User: The target is the immunity protein Imm1 from Pseudonocardiaceae, possibly just one domain, and the binder is an 85-residue minibinder.

Target: MAELGVWYDQDSRDAYDEGDPVIPMRTAAELDALIERVRADTVAHRCPAMIQVGILGNEGYPVLEVGLGQDKGFIHYHAHDAGRTIGDGDPATTVEYVYMGSLSDVPADSEVPIETVRRGLHEFLATGTRPSVVSEEP

Starting design: GRFSREELREIARKAAEKWASSGEFKIRALHKAMRHPLNDLRDNASEEEIELFYEFLEEEMEGLSEEDKKVILSYLRRRLYRKNR

A model of the two together, with the target as the first chain:
């Protein structure tokens, strides 16, 4: 069982000396509440949010970058066994997400249904390893 | 091009150095320290300049573990992704 750390920073203030504190996550209920908070905060925004998720106490990885849109999202998993979600979008196009005030392009074929993203985050909370919904890259 | 060889090497050097010097949350630390130069590289570098950046990054990463190298490359590939370069 892992204790997760989440960064969710939608404040446009770009303070290099400080940033939003890490949000600890210990339970599925806390994780679900965070997911709904992010989606509610951004429902009227042009671009959905991306959050960063790691394991508290680990040396910097694994780390997930997670898109939390209204109907779709994605997971990019950064570790030695890196991978990403793969959906039915056009691999030659991109979608945009916002993380810490920066727009990021993400391959459109990383997007999957939002419920797939939620399942992947719950798996990561339970195991601390690459979720089964994430395809390992070659 | 938009970047000199020296600029590309310096961005690569700083990225590797920040990764090596950070404890927990290395990707967050790299993002905070390198946000502007990485955005500039993603948005304005040619395909040739991005390739040269990765060559310099491989050189600057020589002191890192193989796992560290895989993780930083995984992150930077996502971070610097742009469909039309």
């Amino acid at each position: 069982m892992a204790e997760l750390g989440v960064w969710y920073d939608q404040d446009s203030r770009d303070a290099y000396d400080e940033g939003d504190p890490v949000i600890p996550m210990r339970t599925a209920a806390e994780l679900d509440a965070l997911i709904e908070r992010v989606r509610a905060d951004t429902v009227a925004h042009r671009c959905p949010a991306m959050i960063q998720v790691g394991i508290l106490g680990n040396e910097g990885y694994p780390v997930l970058e997670v898109g939390l849109g209204q109907d779709k999202g994605f997971i990019h998993y950064h570790a030695h066994d890196a991978g990403r979600t793969i959906g039915d979008g056009d691999p030659a196009t991109t979608v945009e997400y916002v993380y810490m005030g920066s727009l990021s392009d993400v391959p459109a074929d990383s997007e999957v249904p939002i419920e797939t993203v939620r399942r992947g985050l719950h798996e990561f909370l339970a195991t601390g390893t690459r979720p089964s919904v994430v395809s390992e890259e070659p | 091009g938009r970047f000199s060889r020296e600029e590309l090497r310096e961005i690569a050097r700083k990225a590797a150095e920040k990764w090596a010097s950070s404890g927990e949350f290395k990707i967050r630390a790299l993002h905070k320290a390198m946000r502007h130069p990485l955005n500039d590289l993603r948005d304005n570098a040619s395909e040739e300049e991005i390739e040269l950046f990765y060559e310099f990054l491989e050189e600057e990463m020589e002191g890192l573990s193989e796992e560290d190298k895989k993780v930083i490359l995984s992150y930077l590939r996502r971070r610097l992704y742009r469909k039309n370069r």

How does the binder sit?

Advisor: Its second and fourth helices lie against the target's strands and neighbouring loops. Helix 2 reaches target W7, Y99 and M100, while helix 4 covers target Y61, H76 and H78. All structures and outcomes here are computed, not measured. Each trial modifies the incumbent, the best design so far. Substituted residues belong to the binder, and the partners they touch belong to the target.

User: What does the first trial, S74M+K83H, do?

Advisor: S74 in helix 4 hydrogen-bonds to target H78, and K83 in the tail rests on T93 and T94. Predicted binding is greatly reduced. Methionine trades the hydrogen bond for contact with A82, and histidine only grazes A92. Either loss could be responsible.

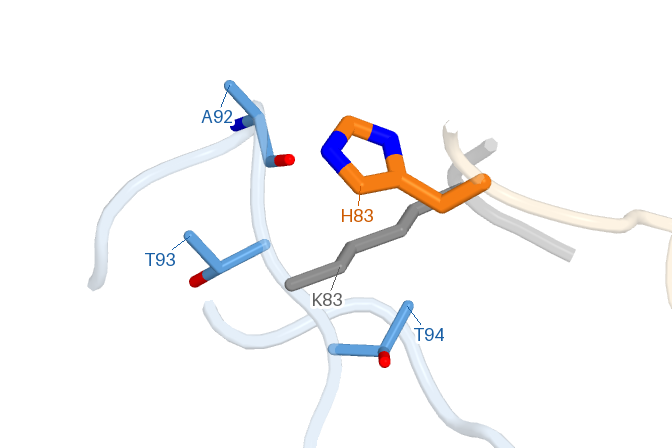
K83H near target A92, T93 and T94, with the old side chain gray, the new one orange and target residues blue. Throughout, dashed lines are the polar contacts of just the one model drawn; the discussion ignores those that don't recur across predictions.

User: And R35N+S74E?

Advisor: R35 in helix 2 forms a salt bridge with target D14 and a hydrogen bond to S102; S74 bonds to H78. Predicted binding is reduced. Asparagine keeps only the S102 bond, and glutamate hardly reaches H78. Both serine replacements give up that hydrogen bond, which may matter, though neither comes alone.

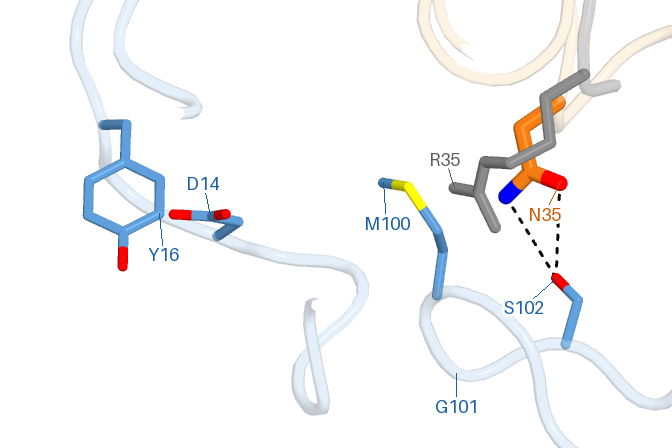
R35N with target D14 and S102.

User: What about R28T?

Advisor: R28 in helix 2 lies against target W7 and bonds to the D20 backbone, while its own backbone bonds to Q52. Predicted binding is essentially unchanged, so the incumbent stays. Threonine loses D20 but keeps the rest and adds a side-chain bond to Q52, suggesting that arginine's length is dispensable.

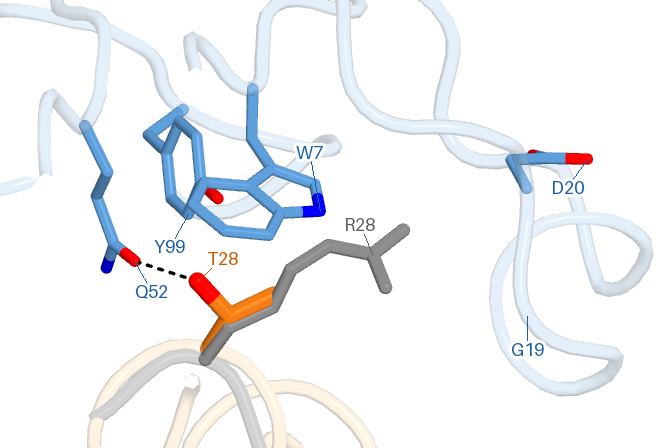
R28T with target W7, D20 and Q52.

User: How does K26L+R78E fare?

Advisor: K26, at the start of helix 2, touches target G60. R78 in helix 4 lies across M50, E65 and H76, salt-bridging E65 and bonding to S104. Predicted binding is sharply reduced. Leucine adds contact with Y61, and glutamate bonds to target H76 and H78. However, it also puts a negative charge beside E65, a likely source of repulsion.

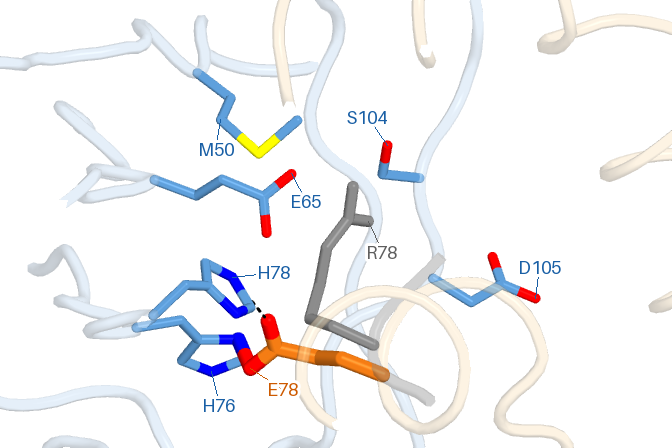
R78E with target E65, H76 and H78.

User: What happens with K32G+R78Q+Y81S?

Advisor: K32 in helix 2 rests on target Y16 and M100, R78 pairs with E65, and Y81 in the tail covers T94 and D105 through P107. Predicted binding is greatly reduced. Glycine and serine barely reach the target, and glutamine holds only H76. The combined loss of packing may explain it.

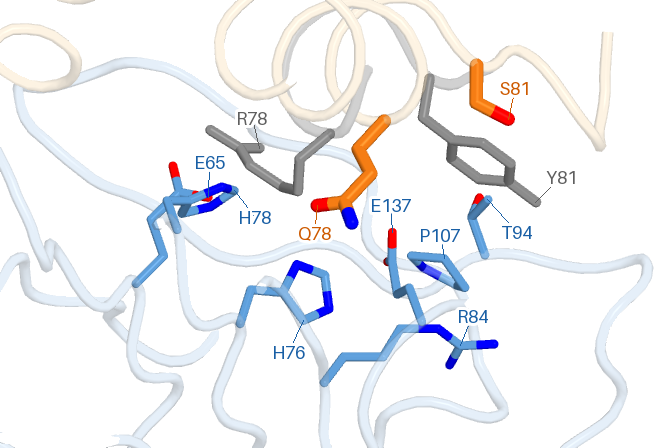
R78Q and Y81S with target E65, H76, T94 and P107.

User: And Y75R?

Advisor: Y75 in helix 4 sits against target E65 and H78. Here predicted binding is heavily reduced. The model finds no reliable binding arrangement, so there are no new contacts to interpret. A long, charged side chain may fit poorly here, despite the nearby glutamate.

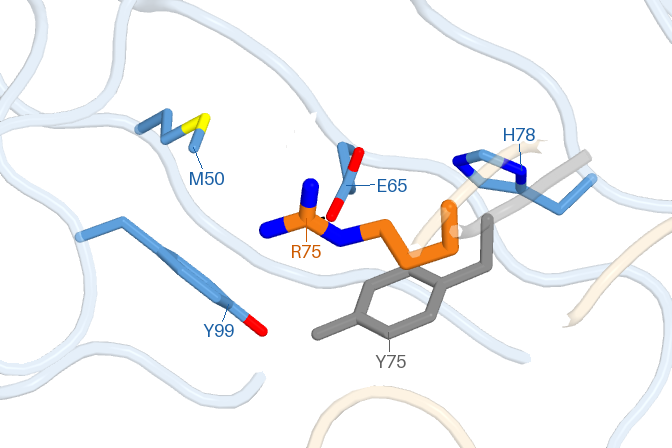
Y75R with target E65 and H78.

User: What does S65N+R78K do?

Advisor: S65, in the loop before helix 4, brushes target Y61, and R78 makes its salt bridge with E65. Predicted binding is greatly reduced. Asparagine finds no lasting partner, while lysine touches target H76 and H78 without pairing with E65. Keeping the positive charge does not preserve arginine's contacts, though either substitution could contribute.

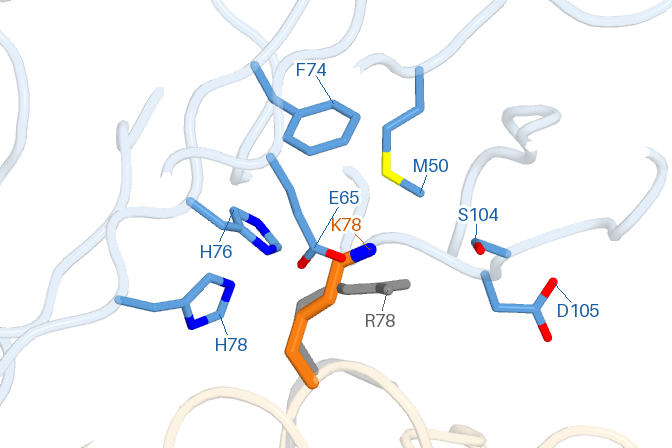
R78K with target E65, H76 and H78.

User: How about E67S+R78Q+Y81T?

Advisor: E67 in helix 4 contacts target Y61 and H80, R78 pairs with E65, and Y81 spans T94 and D105 through P107. Predicted binding is about unchanged, and the incumbent remains. Serine hydrogen-bonds to Y61, glutamine touches H76 and bonds to the D105 backbone, and threonine retains P107. The new bonds may offset the losses, so the E65 salt bridge appears nonessential.

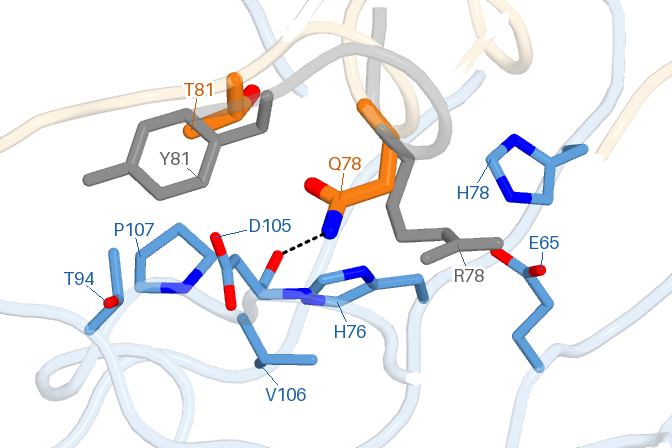
R78Q and Y81T with target H76, D105 and P107.

User: And H36Y?

Advisor: H36 in helix 2 hydrogen-bonds to target D14 and Y16 and leans on Y16. This leaves predicted binding effectively unchanged, and it is not kept. Tyrosine merely grazes R13, so the histidine's contacts probably contribute little.

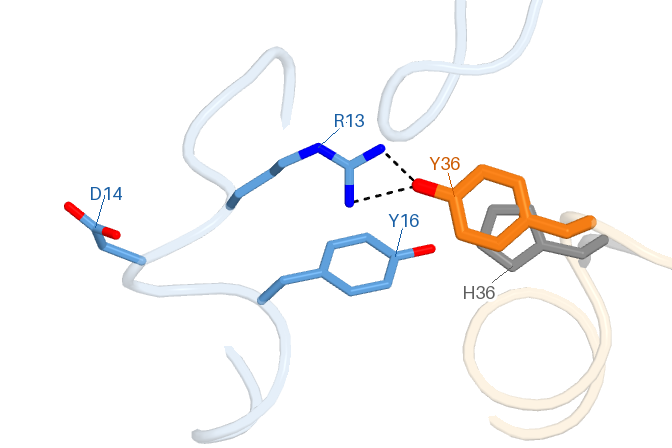
H36Y with target R13, D14 and Y16.

User: What comes of F25D?

Advisor: F25, in the loop before helix 2, lies against target W7 and L56. Predicted binding is improved, making this the incumbent. Aspartate retains only W7, but binder E24 gains a backbone hydrogen bond with target G60, and binder R35 settles against M100 and S102. Aspartate often stabilises the start of a helix, so the benefit may be indirect.

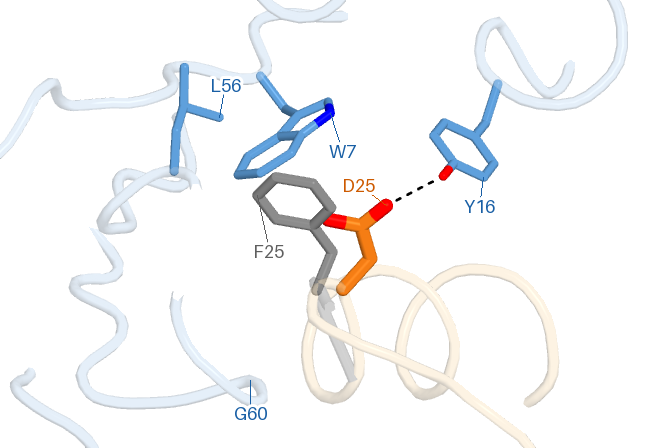
F25D with target W7, L56 and G60.

User: What about K32Y+R78M+R79L?

Advisor: In this incumbent, K32 touches target M100 and salt-bridges D17. R78 lies on H76 and H78, near R84, and pairs with E137, while its helix neighbour R79 pairs with E65. Predicted binding is greatly reduced. Tyrosine contacts Y16 and M100, methionine contacts H76, H78 and P107, and leucine has no stable partner. Losing these salt bridges together may outweigh the new packing.

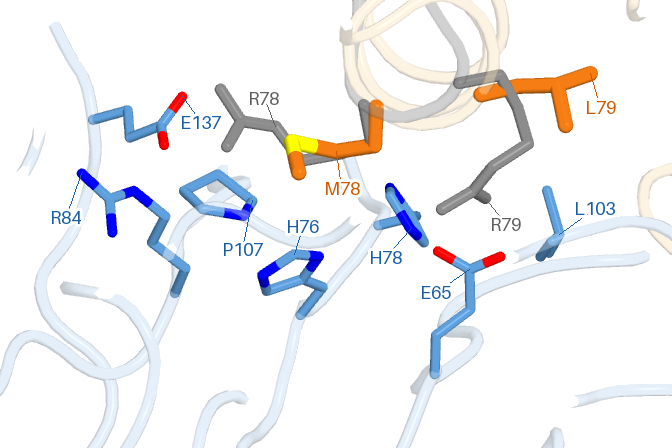
R78M and R79L with target E65, H76, H78 and E137.

User: And R78F+K83A?

Advisor: R78 rests on target H76 and H78 and pairs with E137; K83 touches T94. With this pair, predicted binding is improved, and both carry forward. Phenylalanine nestles among target M50, E65, F74, H76, H78, S104 and V106, while alanine meets A92 and T93. A rigid ring plausibly fills this partly hydrophobic pocket better than flexible side chains, though its effect is not isolated.

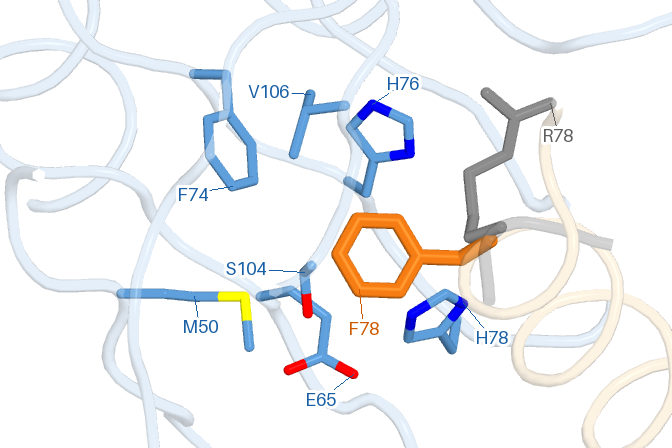
R78F with target M50, F74, H76, H78 and V106.

User: How does I27A+R28H+Y75V fare?

Advisor: In helix 2, I27 touches target V63, and R28 touches W7 and M100. Y75 lies against E65 and H78. Predicted binding is improved, and all three join the incumbent. Alanine keeps V63 and valine keeps H78. Histidine retains arginine's packing, hydrogen-bonds to Y99 and restores the backbone bond to Q52, absent in the previous incumbent. Smaller side chains may let the helices seat better, but the credit cannot be divided.

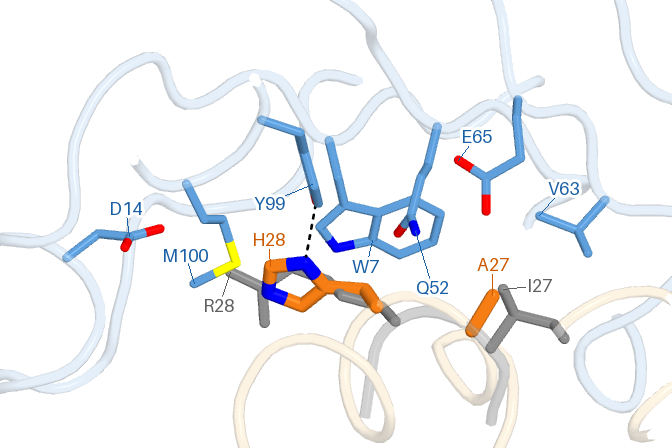
R28H and I27A with target W7, Q52, V63 and Y99.

User: What does H28L+K32S+E67I do?

Advisor: H28 touches target W7 and M100 and bonds to Q52 and Y99. K32 rests on M100, and E67 on Y61. Predicted binding is sharply reduced. Leucine keeps only W7, serine shifts to Y16, and isoleucine touches Y61 and H80. The weakened hold around Y99 and M100 is a possible cause.

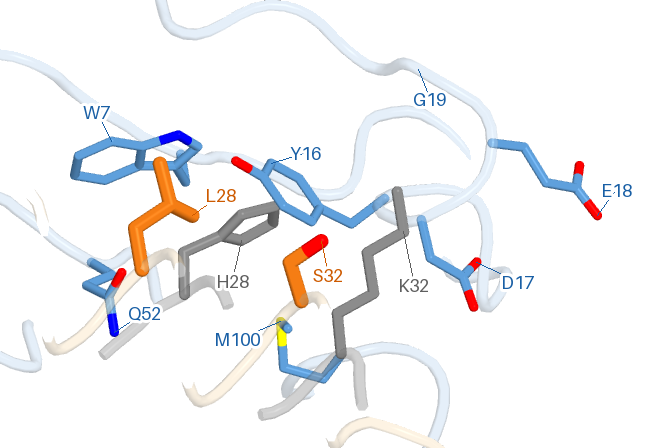
H28L and K32S with target W7, Y16, Q52 and M100.

User: And H31I?

Advisor: H31 in helix 2 lies against target Y99 and M100. Predicted binding is greatly reduced. Isoleucine leaves both for Q52, and binder E24 loses its hold on L56 and G57. The flat histidine ring probably suits this surface better than a branched side chain.

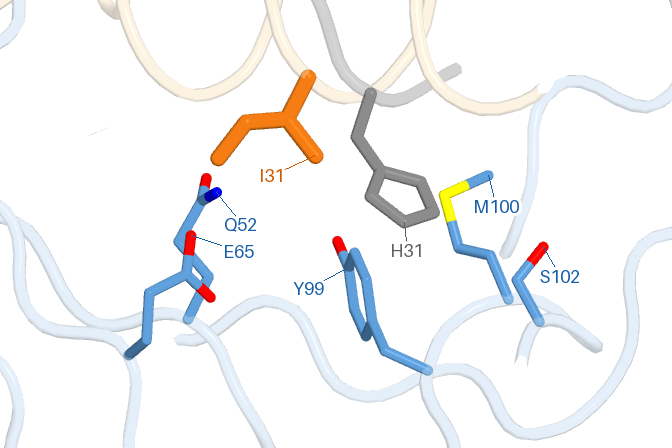
H31I with target Q52, Y99 and M100.

User: What about G23A+D25K+R79E?

Advisor: G23, in the loop before helix 2, skims target N58 through G60. D25 touches W7, and R79 brushes S102. Predicted binding is heavily reduced. The binder shifts position, alanine and lysine have no lasting contacts, and glutamate lands near the like-charged E65. Repulsion or a disturbed loop could be responsible.

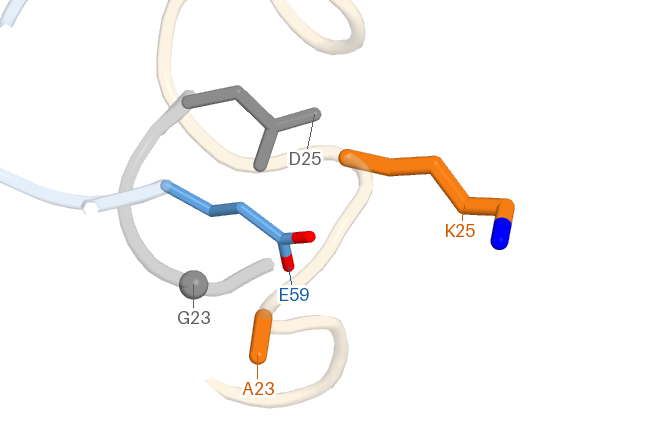
D25K and G23A with target E59, the old binder overlaid on the new pose.

User: Which design is best overall?

Advisor: The one carrying F25D+I27A+R28H+Y75V+R78F+K83A. Its predicted binding is greatly improved over the start, with a confidently modelled interface.

Final design: GRFSREELREIARKAAEKWASSGEDKAHALHKAMRHPLNDLRDNASEEEIELFYEFLEEEMEGLSEEDKKVILSVLRFRLYRANR

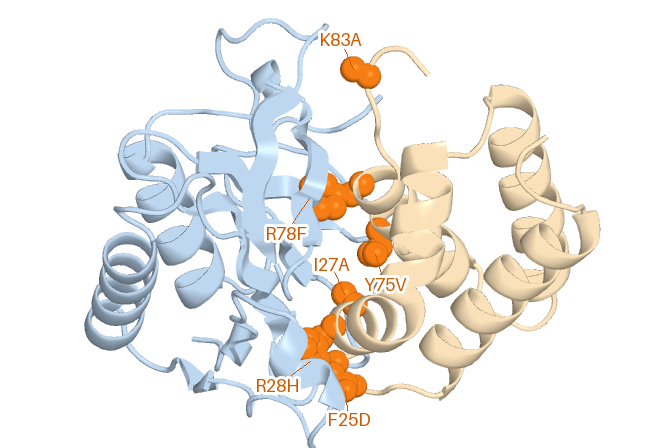
The final complex, with the target pale blue, the binder pale orange and side chains that differ from the start as orange spheres.

User: What does this target want from a binder?

Advisor: On helix 4, the predictions favor an aromatic ring at binder position 78, in the pocket around target M50, F74 and H76. Beside it, they favor serine at 74 and a compact valine at 75, both against target H78. On helix 2, they favor histidines at 28 and 31 against target Y99 and M100, with alanine at 27 and aspartate at 25 just before the helix. Binder K32 stays in contact with M100, and every trial replacing it fares worse.

The predictions disfavor arginine at 75, isoleucine at 31 and, less certainly, acidic residues at 78 or 79 near target E65. Only the preferences at 25 and 31 and the penalty for arginine at 75 rest on single substitutions; the rest are inferred from combinations.